# Side-chain changes in a minibinder against DNA-deoxyinosine glycosylase

The target was a bacterial DNA-deoxyinosine glycosylase.

Target sequence: MIETPDFNLSFEPLIFQNTEILILGSLPGRKSIELNQYYGHSRNRIWSILSYLKEKETPINYNDKKVFLNSLKIGLWDVAKSAIRKGSLDSNIKDERPNNIDLLTKTNPSIRIIGFNGKKSEQMFHKFFKLNPNIKYVSLPSSSPANMAINFENICKKWSQLFL

Starting binder sequence: QPEFEFEVKGVDVEEMDDAEQKTFYEAALEQVKNGGDFGLTEEKRAQVISSIEEQIKAAEAAQ

Predicted starting complex, target first:
């Protein structure tokens, strides 16, 4: 396939030896791709949400973010391996091909919870995969700055389901 | 059940710089407060307003 300006590839999974919680987005945003970092947009709330819930200082540089995730037993990936998308909006994602999430969970059996970061991630997951009876699936409001539906207090309440 | 989402169709907030985001959020706030109900319950409308106000404050702090 010839790469075009709208063709996007997701990252490799960010997984640690004893990851228990996998958070799935749909496809990385443009800022994340530019930085080669998960959730690289400065307005993405995932880092402040997790630090608030676990009562830890919010990490700033990416190496500290990876150490932080490891300490919480949280891994990251996206449902789409590749897709066509103009800009960064989830609503613009087309022609998605999925990552092999079944293989990831098979080879990382400590994963017991999958959280869907946003509606598009969850919809895309159900398009390609059946539910694994050994995994608890949690719907999460999107941490993206584009999501104006929910304030910080209430998004943290929803995201706390990851730790119950 | 997928989570409730609220965004302006066709607007790519993540492509904006901080000043552009602040201007966008201010316009969105005015529309939600004064422009119509957007099919929102009173509770969801209050959540949207609170969320936008937080985003404006965060954009100001980053400048």
């Amino acid at each position: 396939m010839i790469e075009t300006p709208d063709f996007n590839l997701s990252f490799e999974p960010l997984i640690f030896q004893n990851t228990e919680i996998l958070i799935l987005g749909s496809l990385p945003g443009r800022k994340s791709i530019e930085l080669n970092q998960y959730y690289g947009h400065s307005r993405n709330r995932i880092w402040s949400i997790l630090s608030y819930l676990k009562e830890k200082e919010t990490p700033i540089n990416y190496n500290d973010k990876k150490v932080f995730l490891n300490s919480l037993k949280i891994g990251l990936w996206d449902v789409a391996k590749s897709a066509i998308r103009k800009g960064s909006l989830d609503s613009n994602i087309k022609d998605e091909r999925p990552n092999n999430i079944d293989l990831l969970t098979k080879t990382n059996p400590s994963i017991r919870i999958i959280g869907f970061n946003g509606k598009k991630s969850e919809q895309m997951f159900h398009k390609f995969f059946k539910l694994n009876p050994n995994i608890k699936y949690v719907s999460l409001p999107s941490s993206s700055p584009a999501n104006m539906a929910i304030n910080f207090e209430n998004i943290c309440k929803k995201w706390s389901q990851l730790f119950l | 059940q997928p989570e409730f989402e609220f965004e302006v169709k066709g607007v790519d907030v993540e492509e904006m710089d901080d000043a552009e985001q602040k201007t966008f959020y201010e316009a969105a706030l005015e529309q939600v407060k004064n422009g119509g109900d957007f099919g929102l319950t009173e509770e969801k409308r209050a959540q949207v307003i609170s969320s936008i106000e937080e985003q404006i404050k965060a954009a100001e702090a980053a400048q």

Every structure and effect described here was computed by a predictive model, not measured.

Design 1. The predicted affinity of the E5Y variant came out behind that of the incumbent, the best design so far. Binder loop residue E5 had rested against target K119 and hydrogen-bonded to its backbone. The variant could not be docked reliably, but losing an acid beside that lysine was a plausible cause.

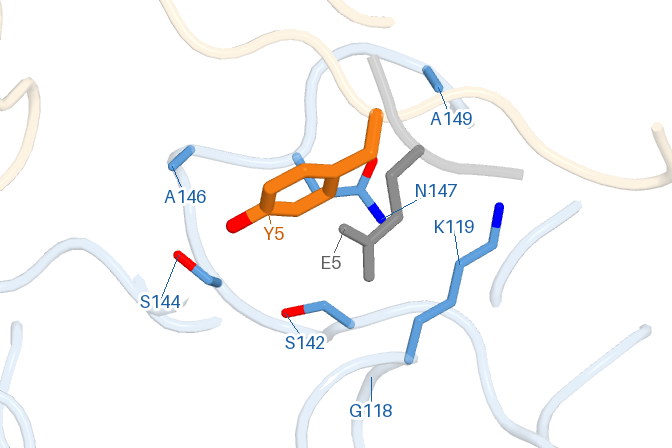
E5Y near target G118, K119 and N147, with the old side chain in gray, the new one in orange and target residues in blue. Throughout, dashed lines are the polar contacts of just the one model drawn; only those that persist from model to model count as bonds in the text.

Design 2. Within the binder, E14D decreased the computed affinity. E14, in a loop, had lain against target H41, S88 and P145 and hydrogen-bonded to S144. No dependable pose emerged. Aspartate keeps the charge but is one methylene shorter, so reach probably mattered.

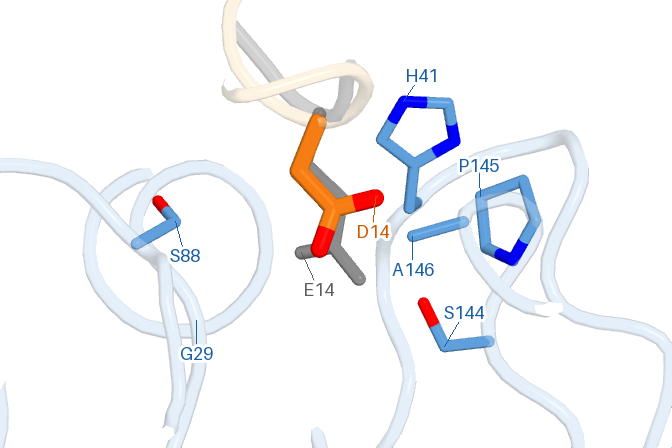
E14D with target H41, S88, S144 and P145.

Design 3. In this binder, D12P sharply reduced predicted binding. D12 had sat along the target's G87–L89 loop, hydrogen-bonding to the S88 backbone. The variant's placement was uncertain. Proline cannot make that side-chain bond, and its ring may also have distorted the binder's loop.

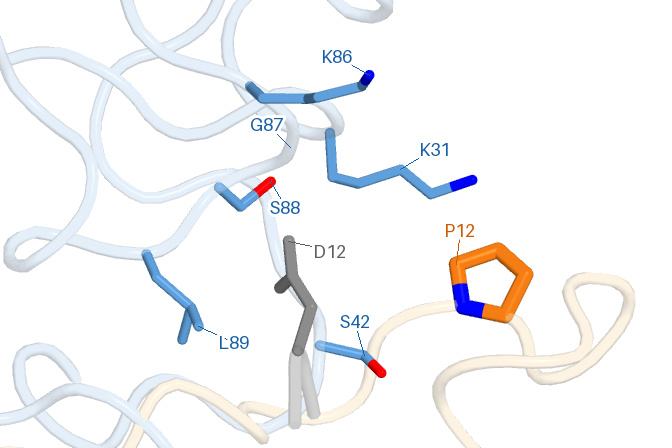
D12P overlaid on the earlier pose, beside target G87, S88 and L89.

Design 4. Modelling placed F24L below the incumbent. F24, on the binder's first helix, had pressed against target M148, and the variant had no trustworthy pose. Methionine sulfur interacts favorably with aromatic rings, which the smaller, aliphatic leucine perhaps could not replace.

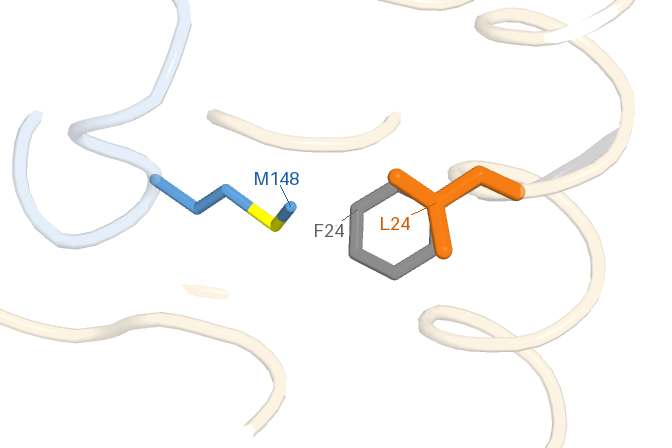
F24L beside target M148.

Design 5. With P2R, the binder was expected to bind less tightly. P2, in the N-terminal loop, had leaned on target K119. The model could not settle on a complex, although exchanging a rigid ring for a flexible, positive side chain beside a lysine may have been unfavorable.

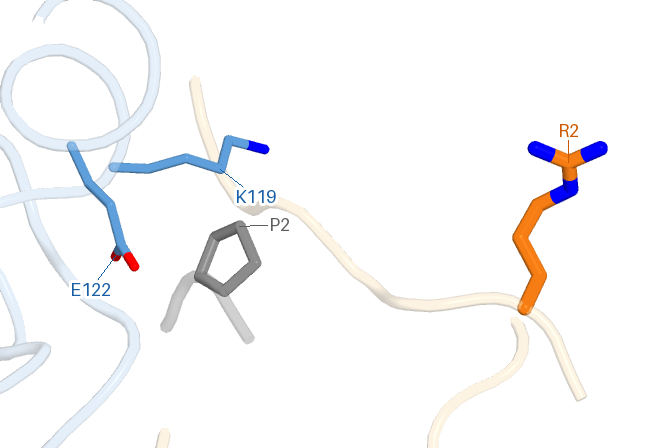
P2R overlaid on the earlier pose, near target K119 and E122.

Design 6. For E7R, predicted binding got much worse. Binder loop residue E7 had only grazed target L89, S91, A146 and M148, and the variant could not be positioned with confidence. Such light contacts did not explain so large a loss.

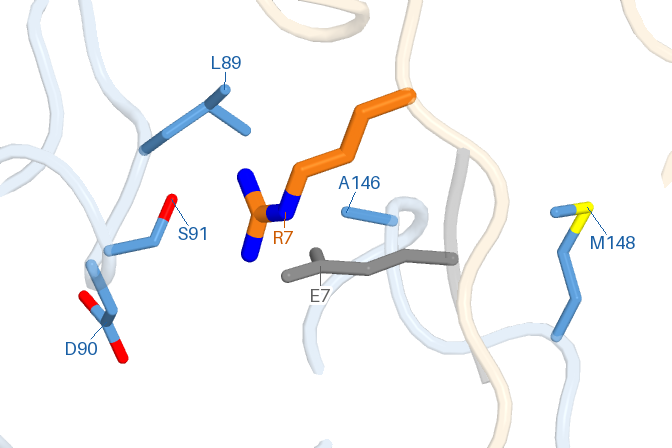
E7R overlaid on the earlier pose, near target L89, S91, A146 and M148.

Design 7. The modelled affinity of the P2L/E7Y/Y25L/Q47V variant came out far behind the incumbent's. Besides the loop contacts of P2 and E7, the changes disturbed both helices. Binder Y25 had touched target M148 and hydrogen-bonded to the P145 backbone, while binder Q47 had bonded to N154 and the N151 backbone. Leucine and valine lack the necessary polar groups, but with four changes and no reliable pose, the loss could not be apportioned.

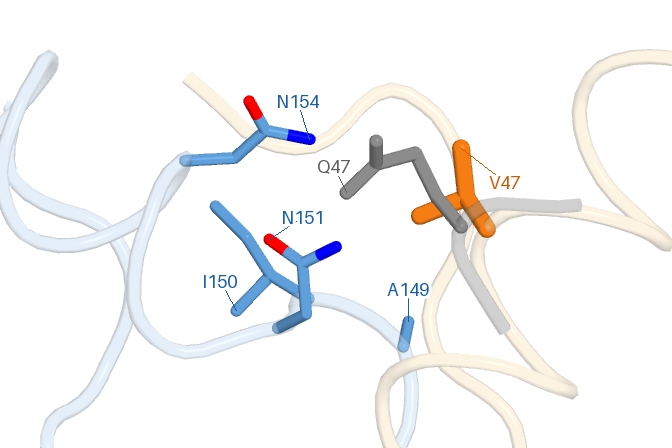
Q47V with target A149, I150, N151 and N154.

Design 8. The K9P change greatly increased the computed affinity, and this design became the incumbent. Neither residue at this loop position kept a steady hold on the target. Elsewhere, binder P2 gained contact with target E122, E5 settled against target N147, and the F6 backbone hydrogen-bonded to N147. Proline restricts backbone rotation, so it may have held the loop in a shape that fitted the target.

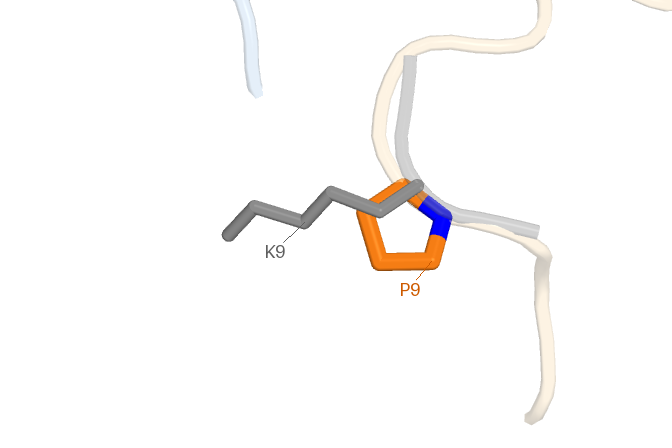
K9P, with no target residue close enough to be drawn.

Design 9. E7K reduced predicted binding severely. Binder E7 had again only brushed target L89, A146 and M148, and no credible pose was found. The agreement with E7R suggested that a long, positive side chain was poorly tolerated here, though the contacts did not reveal why.

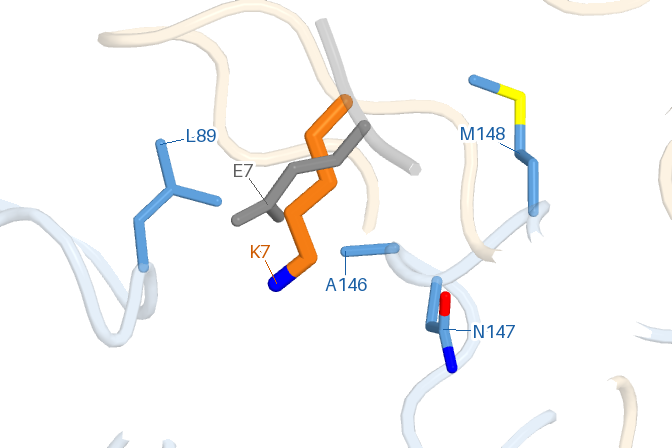
E7K overlaid on the earlier pose, near target L89, A146 and M148.

Design 10. The calculation put F6Q/D12E/F24Y/E54F far below the incumbent. Binder F6 had covered target M148 and A149, D12 had bonded to the S88 backbone, and F24 had touched M148. E54, on the second helix, had hydrogen-bonded to the target's F152 backbone. The variant's pose was unresolved. Losing a ring beside M148 or the polar group at 54 could have hurt, but no change was isolated.

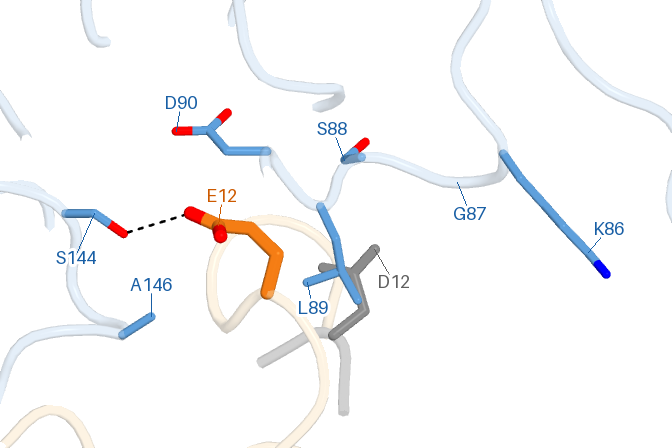
D12E with target G87, S88 and L89.

Design 11. With F4R/G10L/D12S/Q55M, the binder was expected to bind far less tightly. Binder F4 had rested on target A149 and D12 on G87–L89, whereas G10 and Q55 had made only glancing contacts. No convincing complex resulted. Arginine is a poor partner for alanine's methyl group, and replacing glycine restricts a loop, but either explanation remained conjecture.

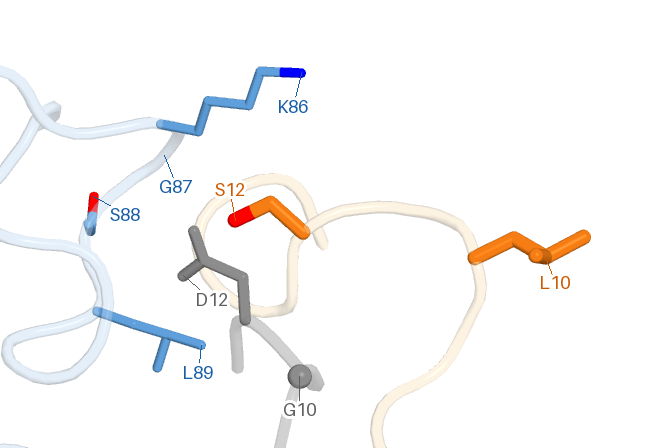
D12S and G10L overlaid on the earlier pose, beside target G87, S88 and L89.

Design 12. When P2R was made in the K9P background, predicted binding again got worse. Where P2 had touched target K119 and E122, R2 formed a salt bridge with E122 and a hydrogen bond to S139. However, binder Q1 lost its backbone bond to S139, and binder E3 lost its salt bridge with target K158. The new bonds apparently did not repay the disturbance to their neighbors.

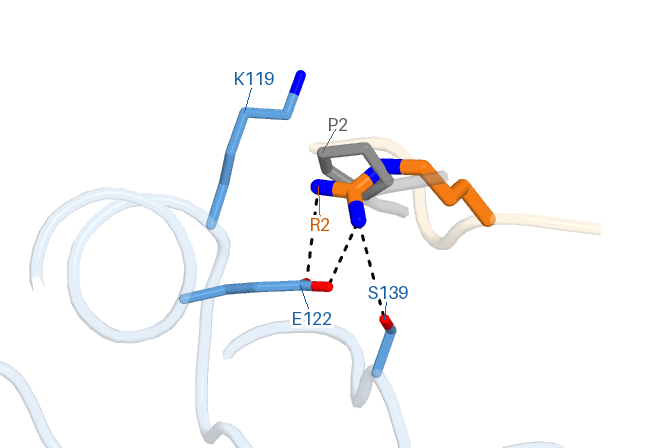
P2R with target K119, E122 and S139, the old binder overlaid on the new pose.

Design 13. The predicted affinity of P9K/Q21L/Y25R/Q55H fell well short of the incumbent's. Binder Q21 had hydrogen-bonded to target R43, Y25 had engaged P145 and M148, and Q55 had skimmed R43, R45 and P145. The variant had no reliable placement. Undoing the favorable proline probably contributed, and arginine may have suited the nonpolar M148 poorly.

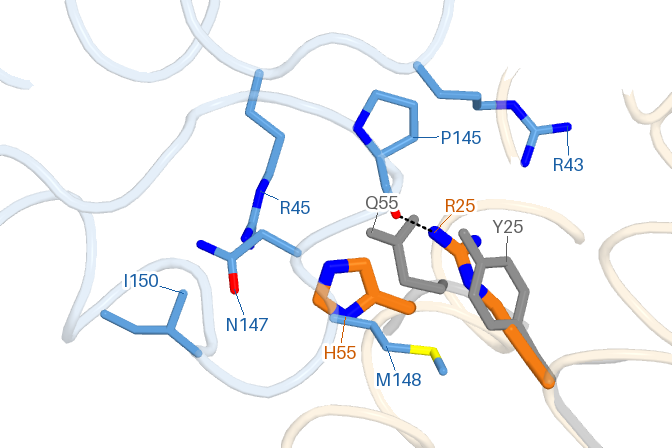
Q55H and Y25R with target R43, R45, P145 and M148.

Design 14. Together, E15K/Q21Y/A28V/Q47A increased the computed affinity and were carried forward. On the first helix, Y21 traded glutamine's hydrogen bond to target R43 for packing against it and a bond to the P145 backbone, while V28 reached M148 more fully than alanine had. The backbone of binder V13 gained a bond to R43, and binder E14 exchanged its S144 bond for bonds to the backbones of target R30 and K31. There were apparent costs: K15 put a like charge beside R30 in place of a salt bridge, and A47 gave up the bonds to target N151 and N154. Better packing may have outweighed these, but no single change could be credited.

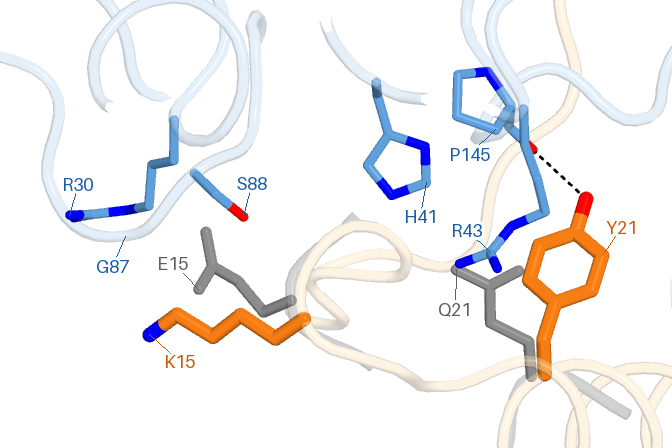
E15K and Q21Y with target R30, R43, S88 and P145.

Design 15. K44Q reduced predicted binding. Neither side chain at this second-helix position had lasting contact with the target. Binder P2 lost its contact with target E122, but that distant shift offered no clear explanation.

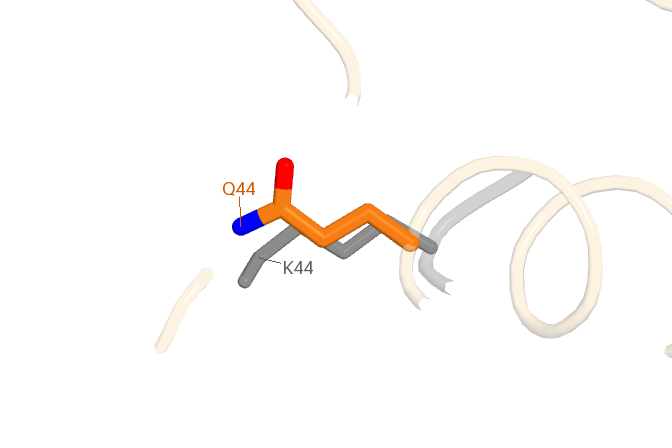
K44Q, with no target residue close enough to be drawn.

Design 16. Modelling ranked P2I/Y25L/S50K/S51G far beneath the incumbent. L25 still touched target M148 but lacked tyrosine's bond to the P145 backbone. K50 lost serine's hydrogen bond to target N151, and G51 lost the bonds to the M148 and I150 backbones. The binder's N-terminus also shifted: I2 made a backbone bond to target K158 and E5 gained G118 and S142, while Q1 and E3 left S139. Losing the two small hydroxyl side chains plausibly loosened the second helix, although the changes were not separated.

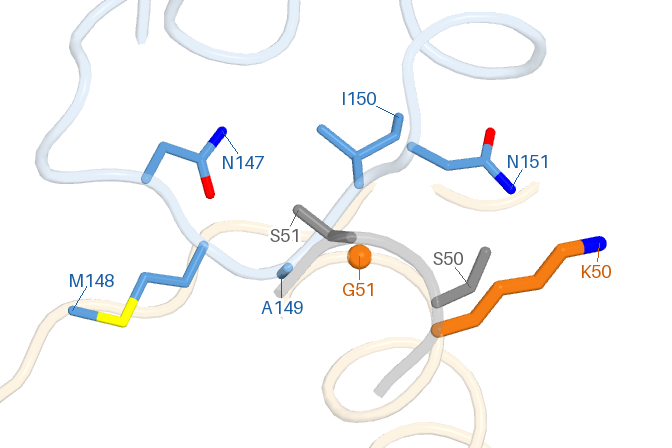
S51G and S50K with target M148, I150 and N151.

Design 17. With E5K, the binder was expected to bind much more weakly. Binder E5 had lain against target K119 and N147 and bonded to the K119 backbone. The variant's pose was uncertain. Read alongside E5Y, the result suggested that the acid was valuable, with repulsion from K119 perhaps adding to the penalty here.

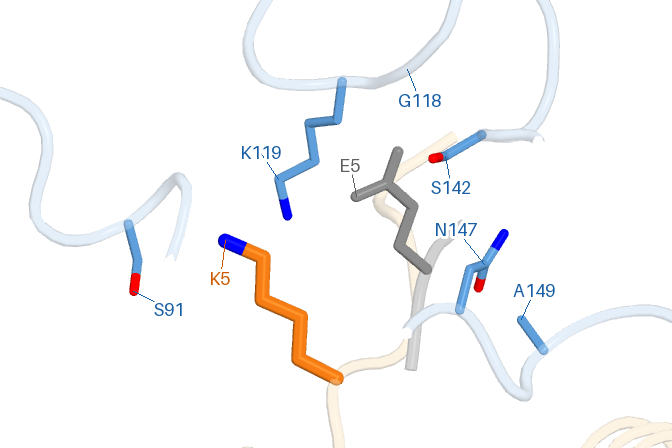
E5K overlaid on the earlier pose, near target G118, K119 and N147.

Design 18. For N34A, predicted binding got better, and the variant became the incumbent. This first-helix position had no persistent target contact before or after, so the interface did not account for the gain. Alanine favors helices more than asparagine does and may have steadied the binder's fold.

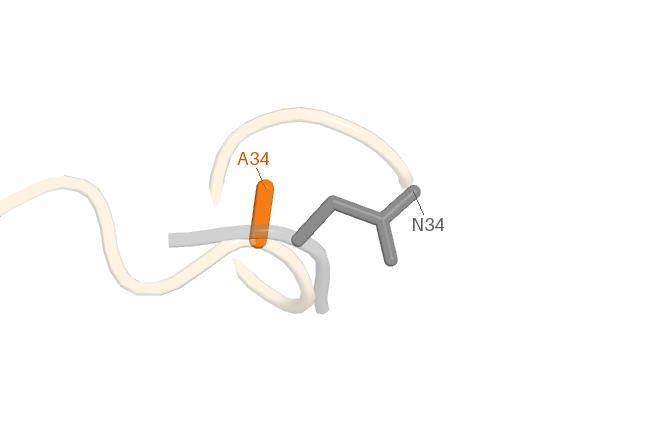
N34A, with no target residue close enough to be drawn.

Design 19. The computed affinity of the D18L variant came out behind the incumbent's. D18, on the first helix, had formed a salt bridge with target R43, whereas leucine made no stable contact. Binder Y21 also lost its hold on target P145 and M148, although V13 and Y25 gained contacts with P145. The salt bridge probably helped to seat this helix.

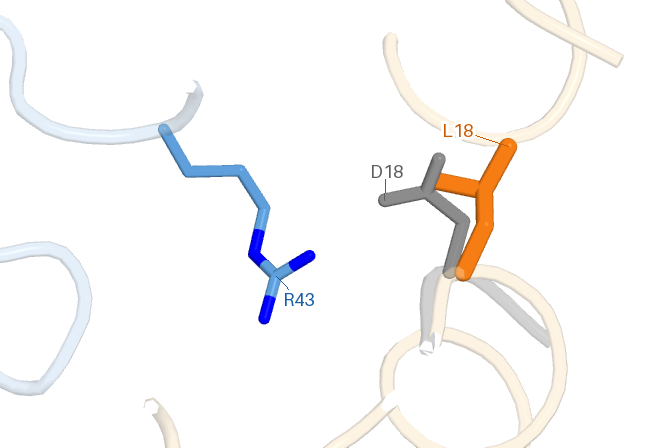
D18L beside target R43.

The best design overall was design 18, which carried K9P/E15K/Q21Y/A28V/N34A/Q47A. It had a confidently modelled interface and was predicted to bind far better than the starting binder.

Final binder sequence: QPEFEFEVPGVDVEKMDDAEYKTFYEAVLEQVKAGGDFGLTEEKRAAVISSIEEQIKAAEAAQ

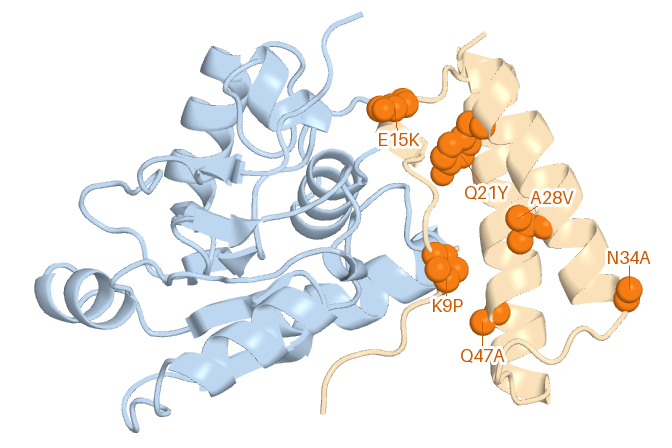
The final complex, with the target in pale blue, the binder in pale orange and the side chains that differ from the start as orange spheres.

The predictions favored a binder that surrounded target M148 with aromatic and nonpolar side chains, in the final design F6, Y21, Y25 and I52, with F4 on the neighboring A149. They also preferred phenylalanine to leucine at binder position 24. Along the target's M148–F152 stretch, the second helix supplied hydrogen bonds from S50, S51 and E54, though these were changed only in combinations.

Acidic binder residues were favored at several sites: E5 beside target K119, D18 against R43, and the full length of E14 near H41 and the R30–K31 backbone. Binder E3 paired with target K158, and D12 lay by G87. Not every salt bridge was required, since the one to R30 was given up in an improved design, and binder K15 finally paired with the target's E3. Away from the interface, the predictions favored proline at 9, alanine at 34 and lysine over glutamine at 44.

They argued against positive side chains at binder positions 2, 5 and 7, proline at 12, a shorter acid at 14, and the loss of the acid at 5 or 18.